A leucine on a short helix is the residue most heavily contacted at this site on the RQC P-site tRNA stabilizing factor from Clostridia. The binder is a nanobody, numbered sequentially along its chain rather than by an antibody scheme. All structures and outcomes here are computed predictions of the interface, not measurements.

Target: MRLDKFLKVSRIIKRRSVANELCDGGRVAVNGRTAKASYKVEVGDNIVVTIGDRVDSFEVLSTVERPGKEAAALMFKKV

Starting nanobody: QVQLQESGGGLVQAGGSLRLSCAASGYTLSKGIPGWYRQAPGKEREFVAAINSLDITKYADSVKGRFTISRDNAKNTVYLQMNSLKPEDTAVYYCAADPPGPGGKNYWGQGTQVTVSS

Folding the sequences together gives this model.
């Protein structure tokens, strides 16, 4: 699953266009490296999202394609 | 082919208990986020419970404290223990799976009827 799609379907980022812009702007790192929107997310990956002064860290638990609202919250663990 | 088979539904009086089972084939449930949904006549299907690979669970507010989702990975099966049942719990209960991968789709069982009489 693409990084921008993962951020959107997991509901970490509400809109895919915003997720894409954050990735292309260097605001998203995966496993300690800045990642592009096209990066293929794997279970066990650590994602760090920086928006202004906020830094949020997540561990990827699932890459299911069509989670409902409630299942989306189970796709990751906030660190 | 992914197949989901629910069982354990039936007629029960209010305050009673039922345990639903969903056995999967063609997909390993522990790799996804399997869950339970229900649909009462004339209503939209609603979320009941889900469980992830770390056994972290989520419940609808209407069932918290009464229902427990669990799984047995060796049997590739997910369960719903339903306690303190109410007439409002009357619905067809569906097991769902959403396997990871390109073009992924939700798979649903045929459903099992739960009827709670007052």
């Amino acid at each position: 699953m693409r990084l921008d799609k993962f951020l959107k379907v997991s509901r970490i980022i509400k809109r895919r266009s915003v997720a894409n812009e954050l990735c292309d702007g260097g605001r998203v790192a995966v496993n300690g490296r800045t990642a592009k929107a096209s990066y293929k997310v794997e279970v066990g990956d650590n994602i760090v999202v920086t928006i202004g002064d906020r830094v949020d860290s997540f561990e990827v638990l699932s890459t299911v394609e069509r989670p409902g609202k409630e299942a989306a919250a189970l796709m990751f663990k906030k660190v | 082919q992914v197949q989901l088979q629910e069982s354990g539904g039936g007629l029960v009086q209010a305050g009673g208990s039922l345990r639903l089972s969903c056995a999967a084939s063609g997909y390993t449930l522990s790799k996804g986020i399997p869950g339970w949904y229900r649909q009462a006549p004339g209503k939209e299907r609603e979320f009941v419970a889900a469980i992830n690979s770390l056994d972290i669970t989520k419940y609808a507010d209407s069932v918290k404290g009464r229902f427990t989702i669990s799984r047995d990975n060796a049997k590739n099966t997910v369960y719903l223990q339903m306690n303190s049942l109410k007439p409002e719990d009357t619905a067809v209960y569906y097991c769902a799976a959403d396997p990871p991968g390109p073009g992924g789709k939700n798979y649903w069982g045929q459903g099992t009827q739960v009827t709670v009489s007052s």

That leucine is the target's L74, initially surrounded by the binder's I33, N52, I56 and K58. Binder F47 rests on target E70, L54 meets target L61, and CDR3 runs beside the target loop carrying V64, E65 and R66. Each round modifies the baseline, the best design so far.

## Round 1

I33V, N52S and G104H make predicted binding much weaker, and no reliable pose emerges. In the baseline, CDR1's I33 packs against target S62, A71, L74 and M75, while N52 in CDR2 and G104 in CDR3 hydrogen-bond to L74 and R66 respectively. The shorter valine and serine may fall short of their partners.

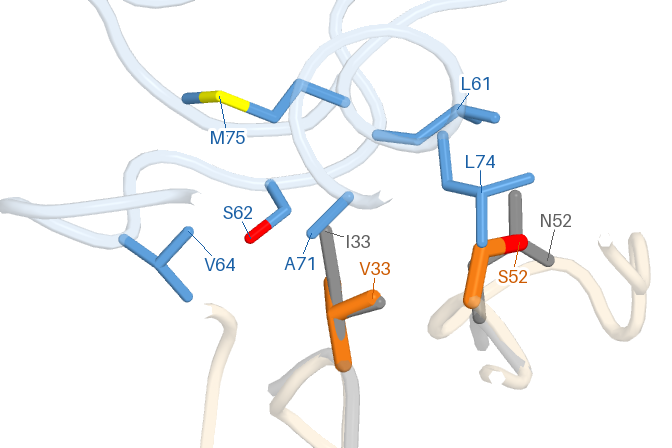
I33V and N52S laid onto the baseline pose near target A71, L74 and M75, with old side chains gray, new ones orange and target residues blue. The close-ups each come from a single predicted structure, whose polar contacts are dashed; some don't hold up in repeat predictions, and the text doesn't count them.

## Round 2

With D98E, G101Y and G104A in CDR3, the modelled interaction gets weaker. Glutamate keeps the packing on target V64, and tyrosine, like the glycine before it, only grazes E65. The visible loss is the backbone hydrogen bond from position 104 to target R66, though that need not be the cause.

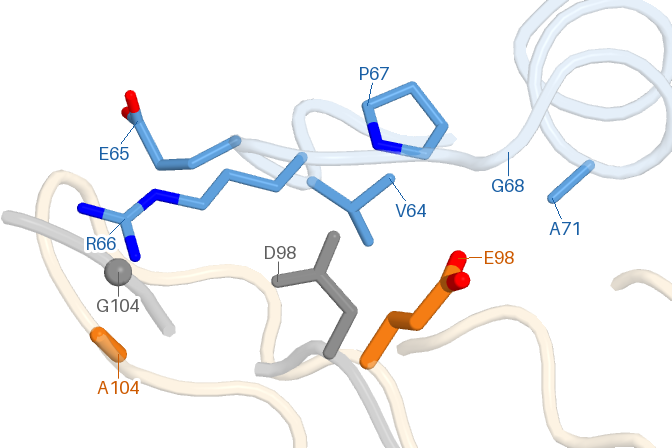
D98E and G104A beside target V64, E65 and R66.

## Round 3

K31I, I56L and D98W leave predicted binding far weaker, without a dependable pose. Binder K31 only brushes target S62, but I56 packs on L74 and D98 on V64. Tryptophan may be too bulky for the aspartate's place.

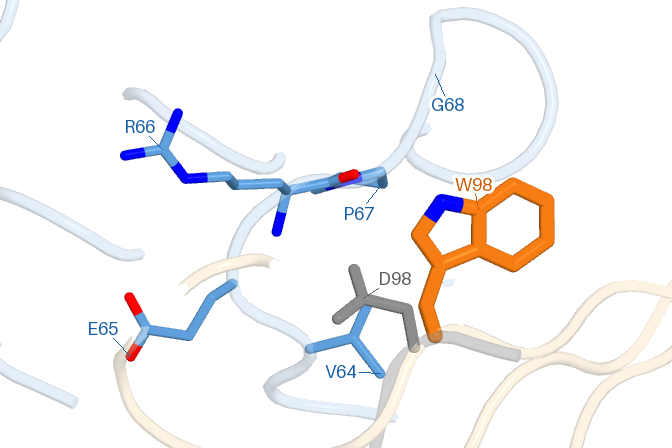
D98W beside the target loop from V64 to G68.

## Round 4

K105E alone weakens predicted binding. Neither lysine nor glutamate at this CDR3 position holds a steady contact with the target, so the contacts do not explain the cost of reversing the charge.

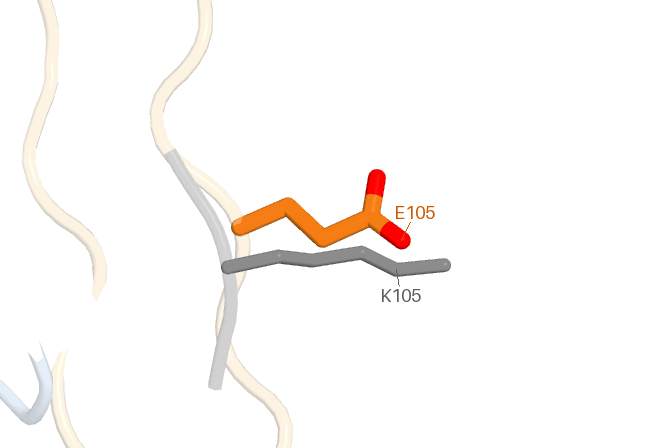
K105E, with no target residue near enough to draw.

## Round 5

After I56V, D98N and N106Y, the modelled interaction is weaker. Binder N98 trades target V64 for packing and a hydrogen bond at R66, and Y106 reaches P67 and the G68 backbone. Meanwhile V56 shifts from L74 to L61, and binder K58 leaves E70. The new loop contacts apparently fail to repay those losses.

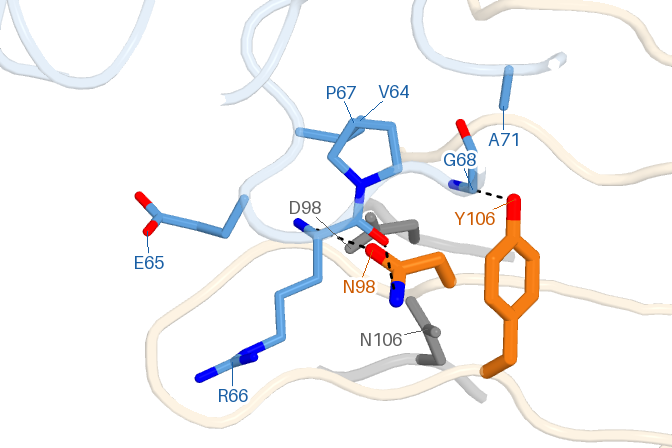
D98N and N106Y near target R66, P67 and G68.

## Round 6

I33L, N52Y and I56V weaken predicted binding sharply. All three original residues pack on target L74, so its surroundings change shape at once, and tyrosine is unlikely to reproduce the asparagine's hydrogen bond. The variant cannot be placed reliably.

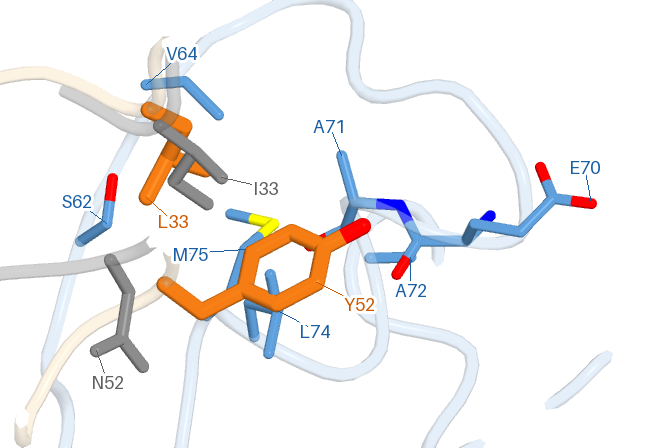
I33L and N52Y laid onto the baseline pose near target A71, L74 and M75.

## Round 7

Predicted binding is much weaker with N52T, G104L and N106T, and the pose is uncertain. Binder N106 has only a glancing contact with target R66, but the other replacements alter the residues that hydrogen-bond to L74 and R66, which may matter more.

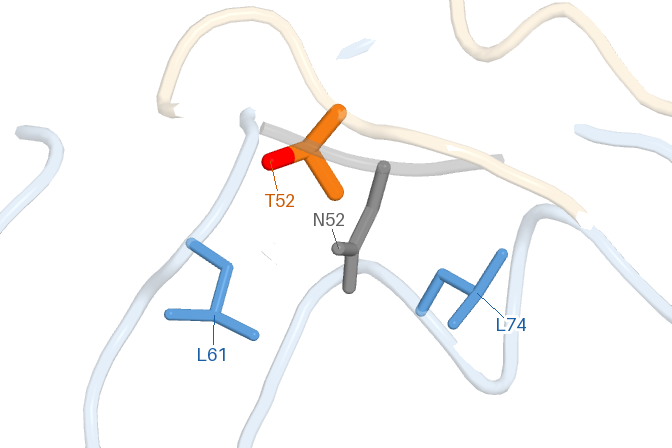
N52T near target L61 and L74.

## Round 8

G104A by itself leaves predicted binding essentially unchanged. The alanine loses the hydrogen bond to target R66 and makes no steady contact instead. That bond therefore looks dispensable here, and its loss alone is unlikely to explain round 2. The baseline keeps glycine.

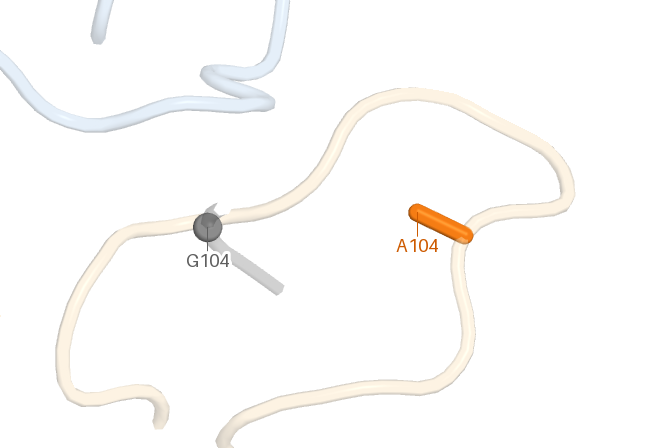
G104A, with the old binder laid onto the new pose and no target residue near enough to draw.

## Round 9

G32L, A50T and G104E make the modelled interaction far weaker, with no credible pose. Binder G32 and A50 sit at the fringes of target V64 and L74. Every replacement enlarges a small residue, so crowding is plausible, and glutamate at 104 could also be repelled by target E65.

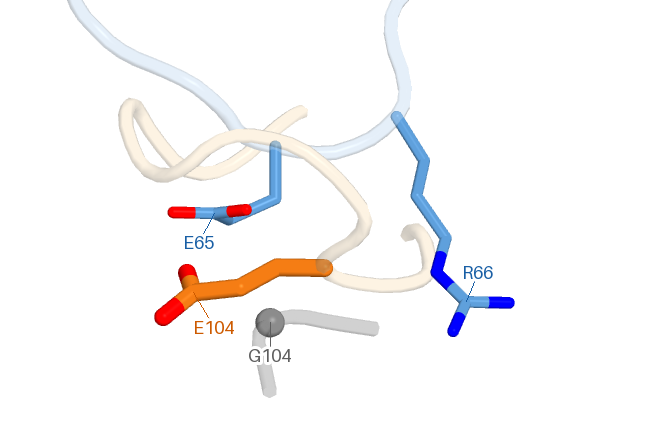
G104E laid onto the baseline pose beside target E65 and R66.

## Round 10

With I51P, N52D and P100T, predicted binding becomes much weaker and the placement unreliable. Binder I51 and P100 make only marginal contacts. However, proline could distort the strand entering CDR2, and aspartate lacks the amide donor that N52 probably offers the target's L74 backbone.

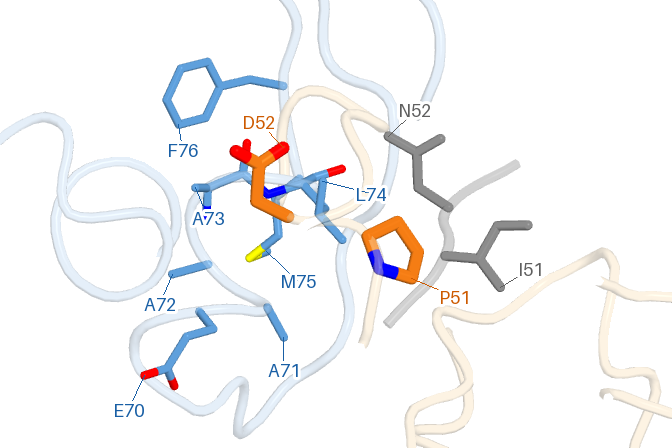
N52D and I51P laid onto the baseline pose near target A73, L74 and M75.

## Round 11

D98E, P100T and G101Y make predicted binding stronger, and all enter the baseline. E98 still packs on target V64, while T100 and Y101 only skim the target loop. The gain appears next door, where the unchanged binder P99 now packs on E65 and forms a backbone-to-backbone hydrogen bond with it.

Round 2 shared D98E and G101Y but had G104A in place of P100T. This suggests that removing the proline at 100 lets CDR3 settle against the target, at least alongside those two replacements.

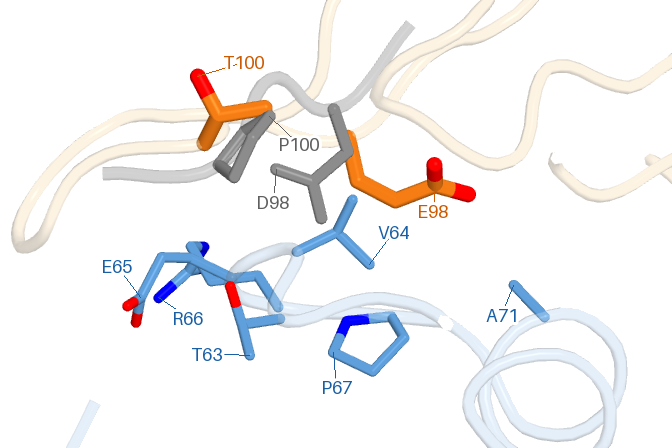
D98E and P100T along target T63, V64 and E65.

## Round 12

I51F, E98F and G104W leave the modelled interaction much weaker and the pose unresolved. In this baseline, E98 packs on target V64, whereas I51 and G104 only brush L74 and R66. Three added aromatic rings may be more than the binder or interface can accommodate.

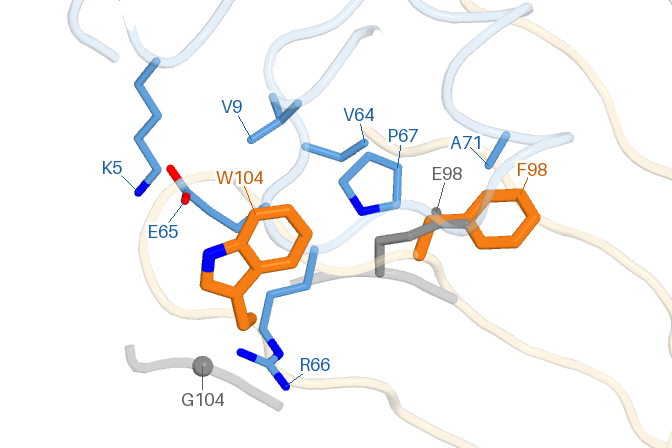
E98F and G104W laid onto the baseline pose near target V64, E65 and R66.

## Round 13

N52S, K58R and Y101M weaken predicted binding greatly, yielding no trustworthy pose. Binder Y101 hardly engages the target, but N52 and K58 both pack on L74, and K58 also on E70. Arginine preserves the charge but changes the shape, and serine may again be too short.

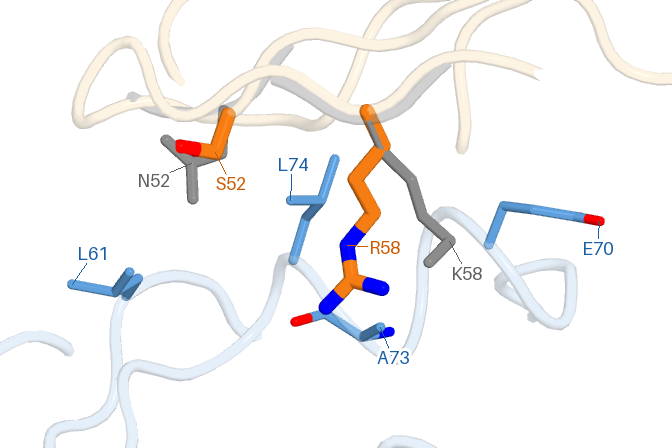
K58R and N52S laid onto the baseline pose near target E70, A73 and L74.

## Round 14

With G32E, E98S and P99I, predicted binding is far weaker and no pose is convincing. Serine offers less surface to target V64, near which G32E adds a charge. Isoleucine keeps the backbone carbonyl that P99 presents to E65, but may not hold it in position.

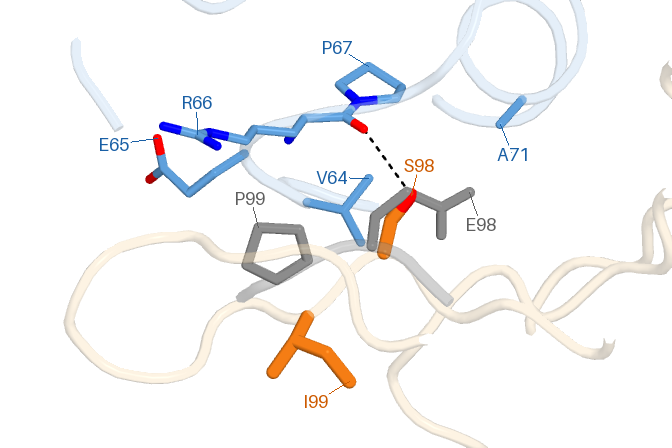
E98S and P99I beside target V64, E65 and R66.

## Round 15

The modelled interaction gets much weaker with I33L, P99K and N106Y, and the pose is doubtful. Binder I33's packing now includes target V64, and N106 hydrogen-bonds to the R66 backbone. With P99 on E65, each replacement disturbs an established contact, so the blame cannot be divided.

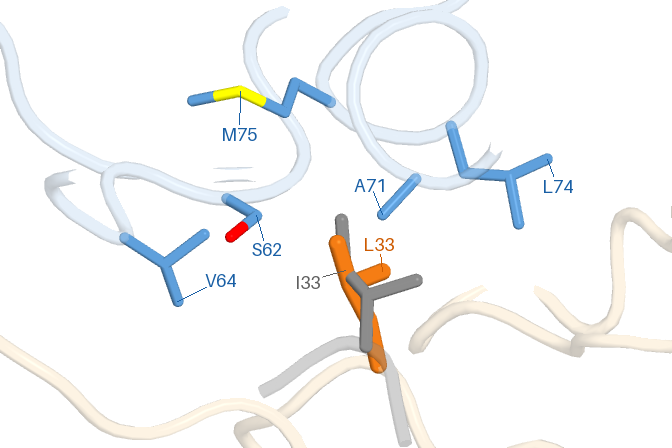
I33L among target S62, V64, A71, L74 and M75.

## Round 16

I56T, T57N and P99L make predicted binding much weaker, again without a reliable placement. Threonine puts a hydroxyl where I56 packs on target L74, a residue T57 only grazes. The loss of P99 also recurs, hinting that its ring shapes CDR3 for the contact with E65.

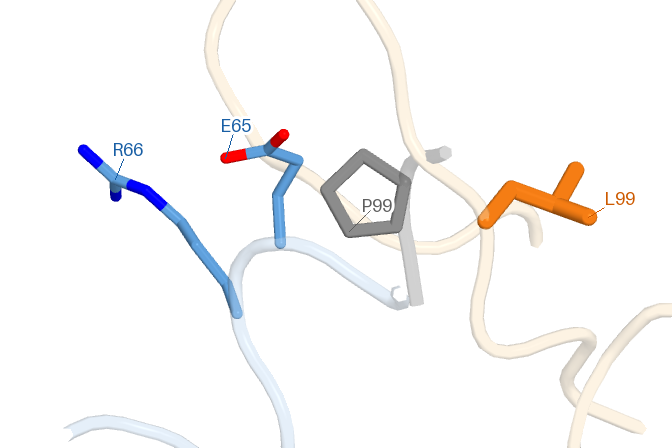
P99L beside target E65 and R66.

## Round 17

L54F alone makes predicted binding much stronger and joins the baseline. Leucine at this CDR2 position packs on target L61; phenylalanine keeps that contact and also reaches V43 on a strand. The larger ring probably buries more of this hydrophobic patch.

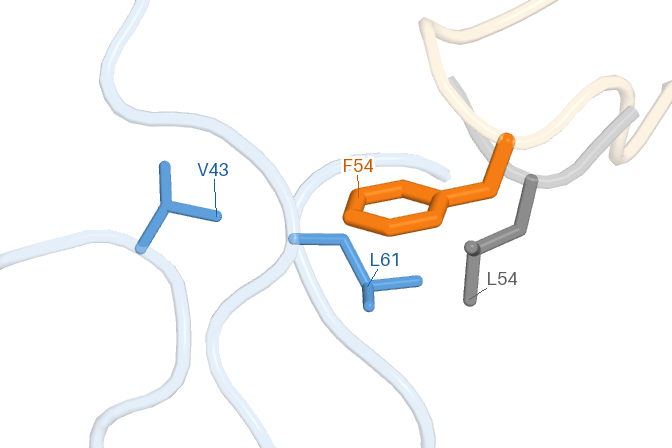
L54F against target V43 and L61.

## Round 18

P34D, Y101E and K105E strengthen the modelled interaction and are carried forward. Position 34 still has no steady target contact and 101 still skims E65, but E105 now packs on target R66 and forms a salt bridge with it. Binder E98 gains P67 and a hydrogen bond to the G68 backbone, K58 gains A73, and I33 gives up S62, A71 and M75.

K105E alone was unfavorable in round 4, where it made no steady contact. Its value seems to depend on the surrounding replacements bringing it within reach of R66.

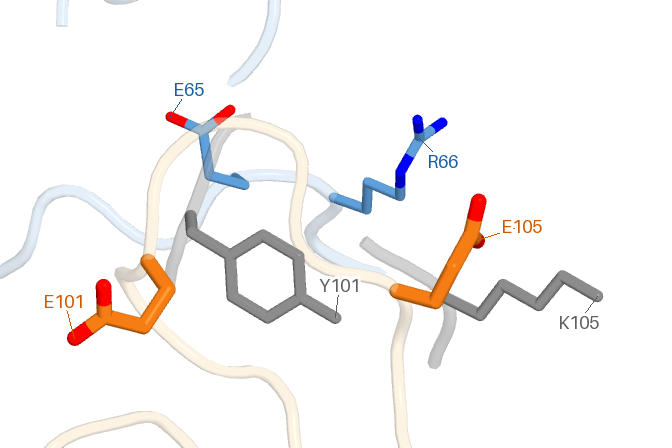
K105E and Y101E near target E65 and R66.

## What the target wants

The best design overall is that of round 18, with a confidently modelled interface and predicted binding much stronger than at the start. It carries P34D, L54F, D98E, P100T, G101E and K105E.

Final nanobody: QVQLQESGGGLVQAGGSLRLSCAASGYTLSKGIDGWYRQAPGKEREFVAAINSFDITKYADSVKGRFTISRDNAKNTVYLQMNSLKPEDTAVYYCAAEPTEPGGENYWGQGTQVTVSS

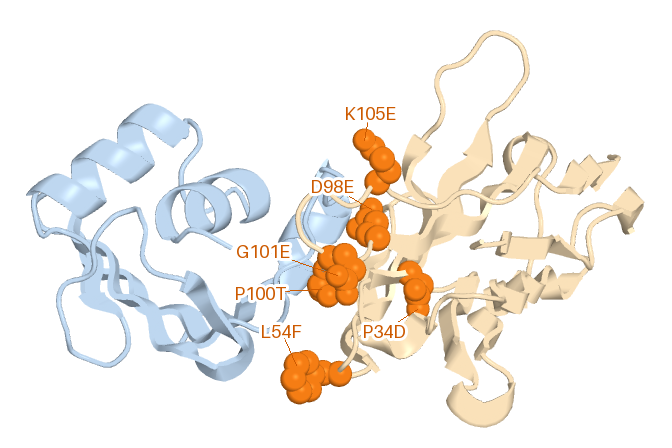
The whole final complex, with the target pale blue, the binder pale orange and side chains that differ from the start as orange spheres.

The predictions favor an aromatic ring at binder position 54 over target V43 and L61, the only gain isolated to one replacement. Around target L74 they favor the original arrangement: hydrophobic I33 and I56, the amide of N52, and K58, which joins F47 against E70.

Along the target loop, they favor a CDR3 that makes backbone hydrogen bonds. Binder P99 and G103 bond to E65, G104 and N106 to R66, and E98 to G68, while E98 and T100 pack on V64. An acid at 105 looks useful when it can reach R66.

They argue against replacing I33, N52, I56 or P99, placing aromatics at 98, or going larger than alanine at 104. Those changes were only tried in combinations, so each warning remains an inference.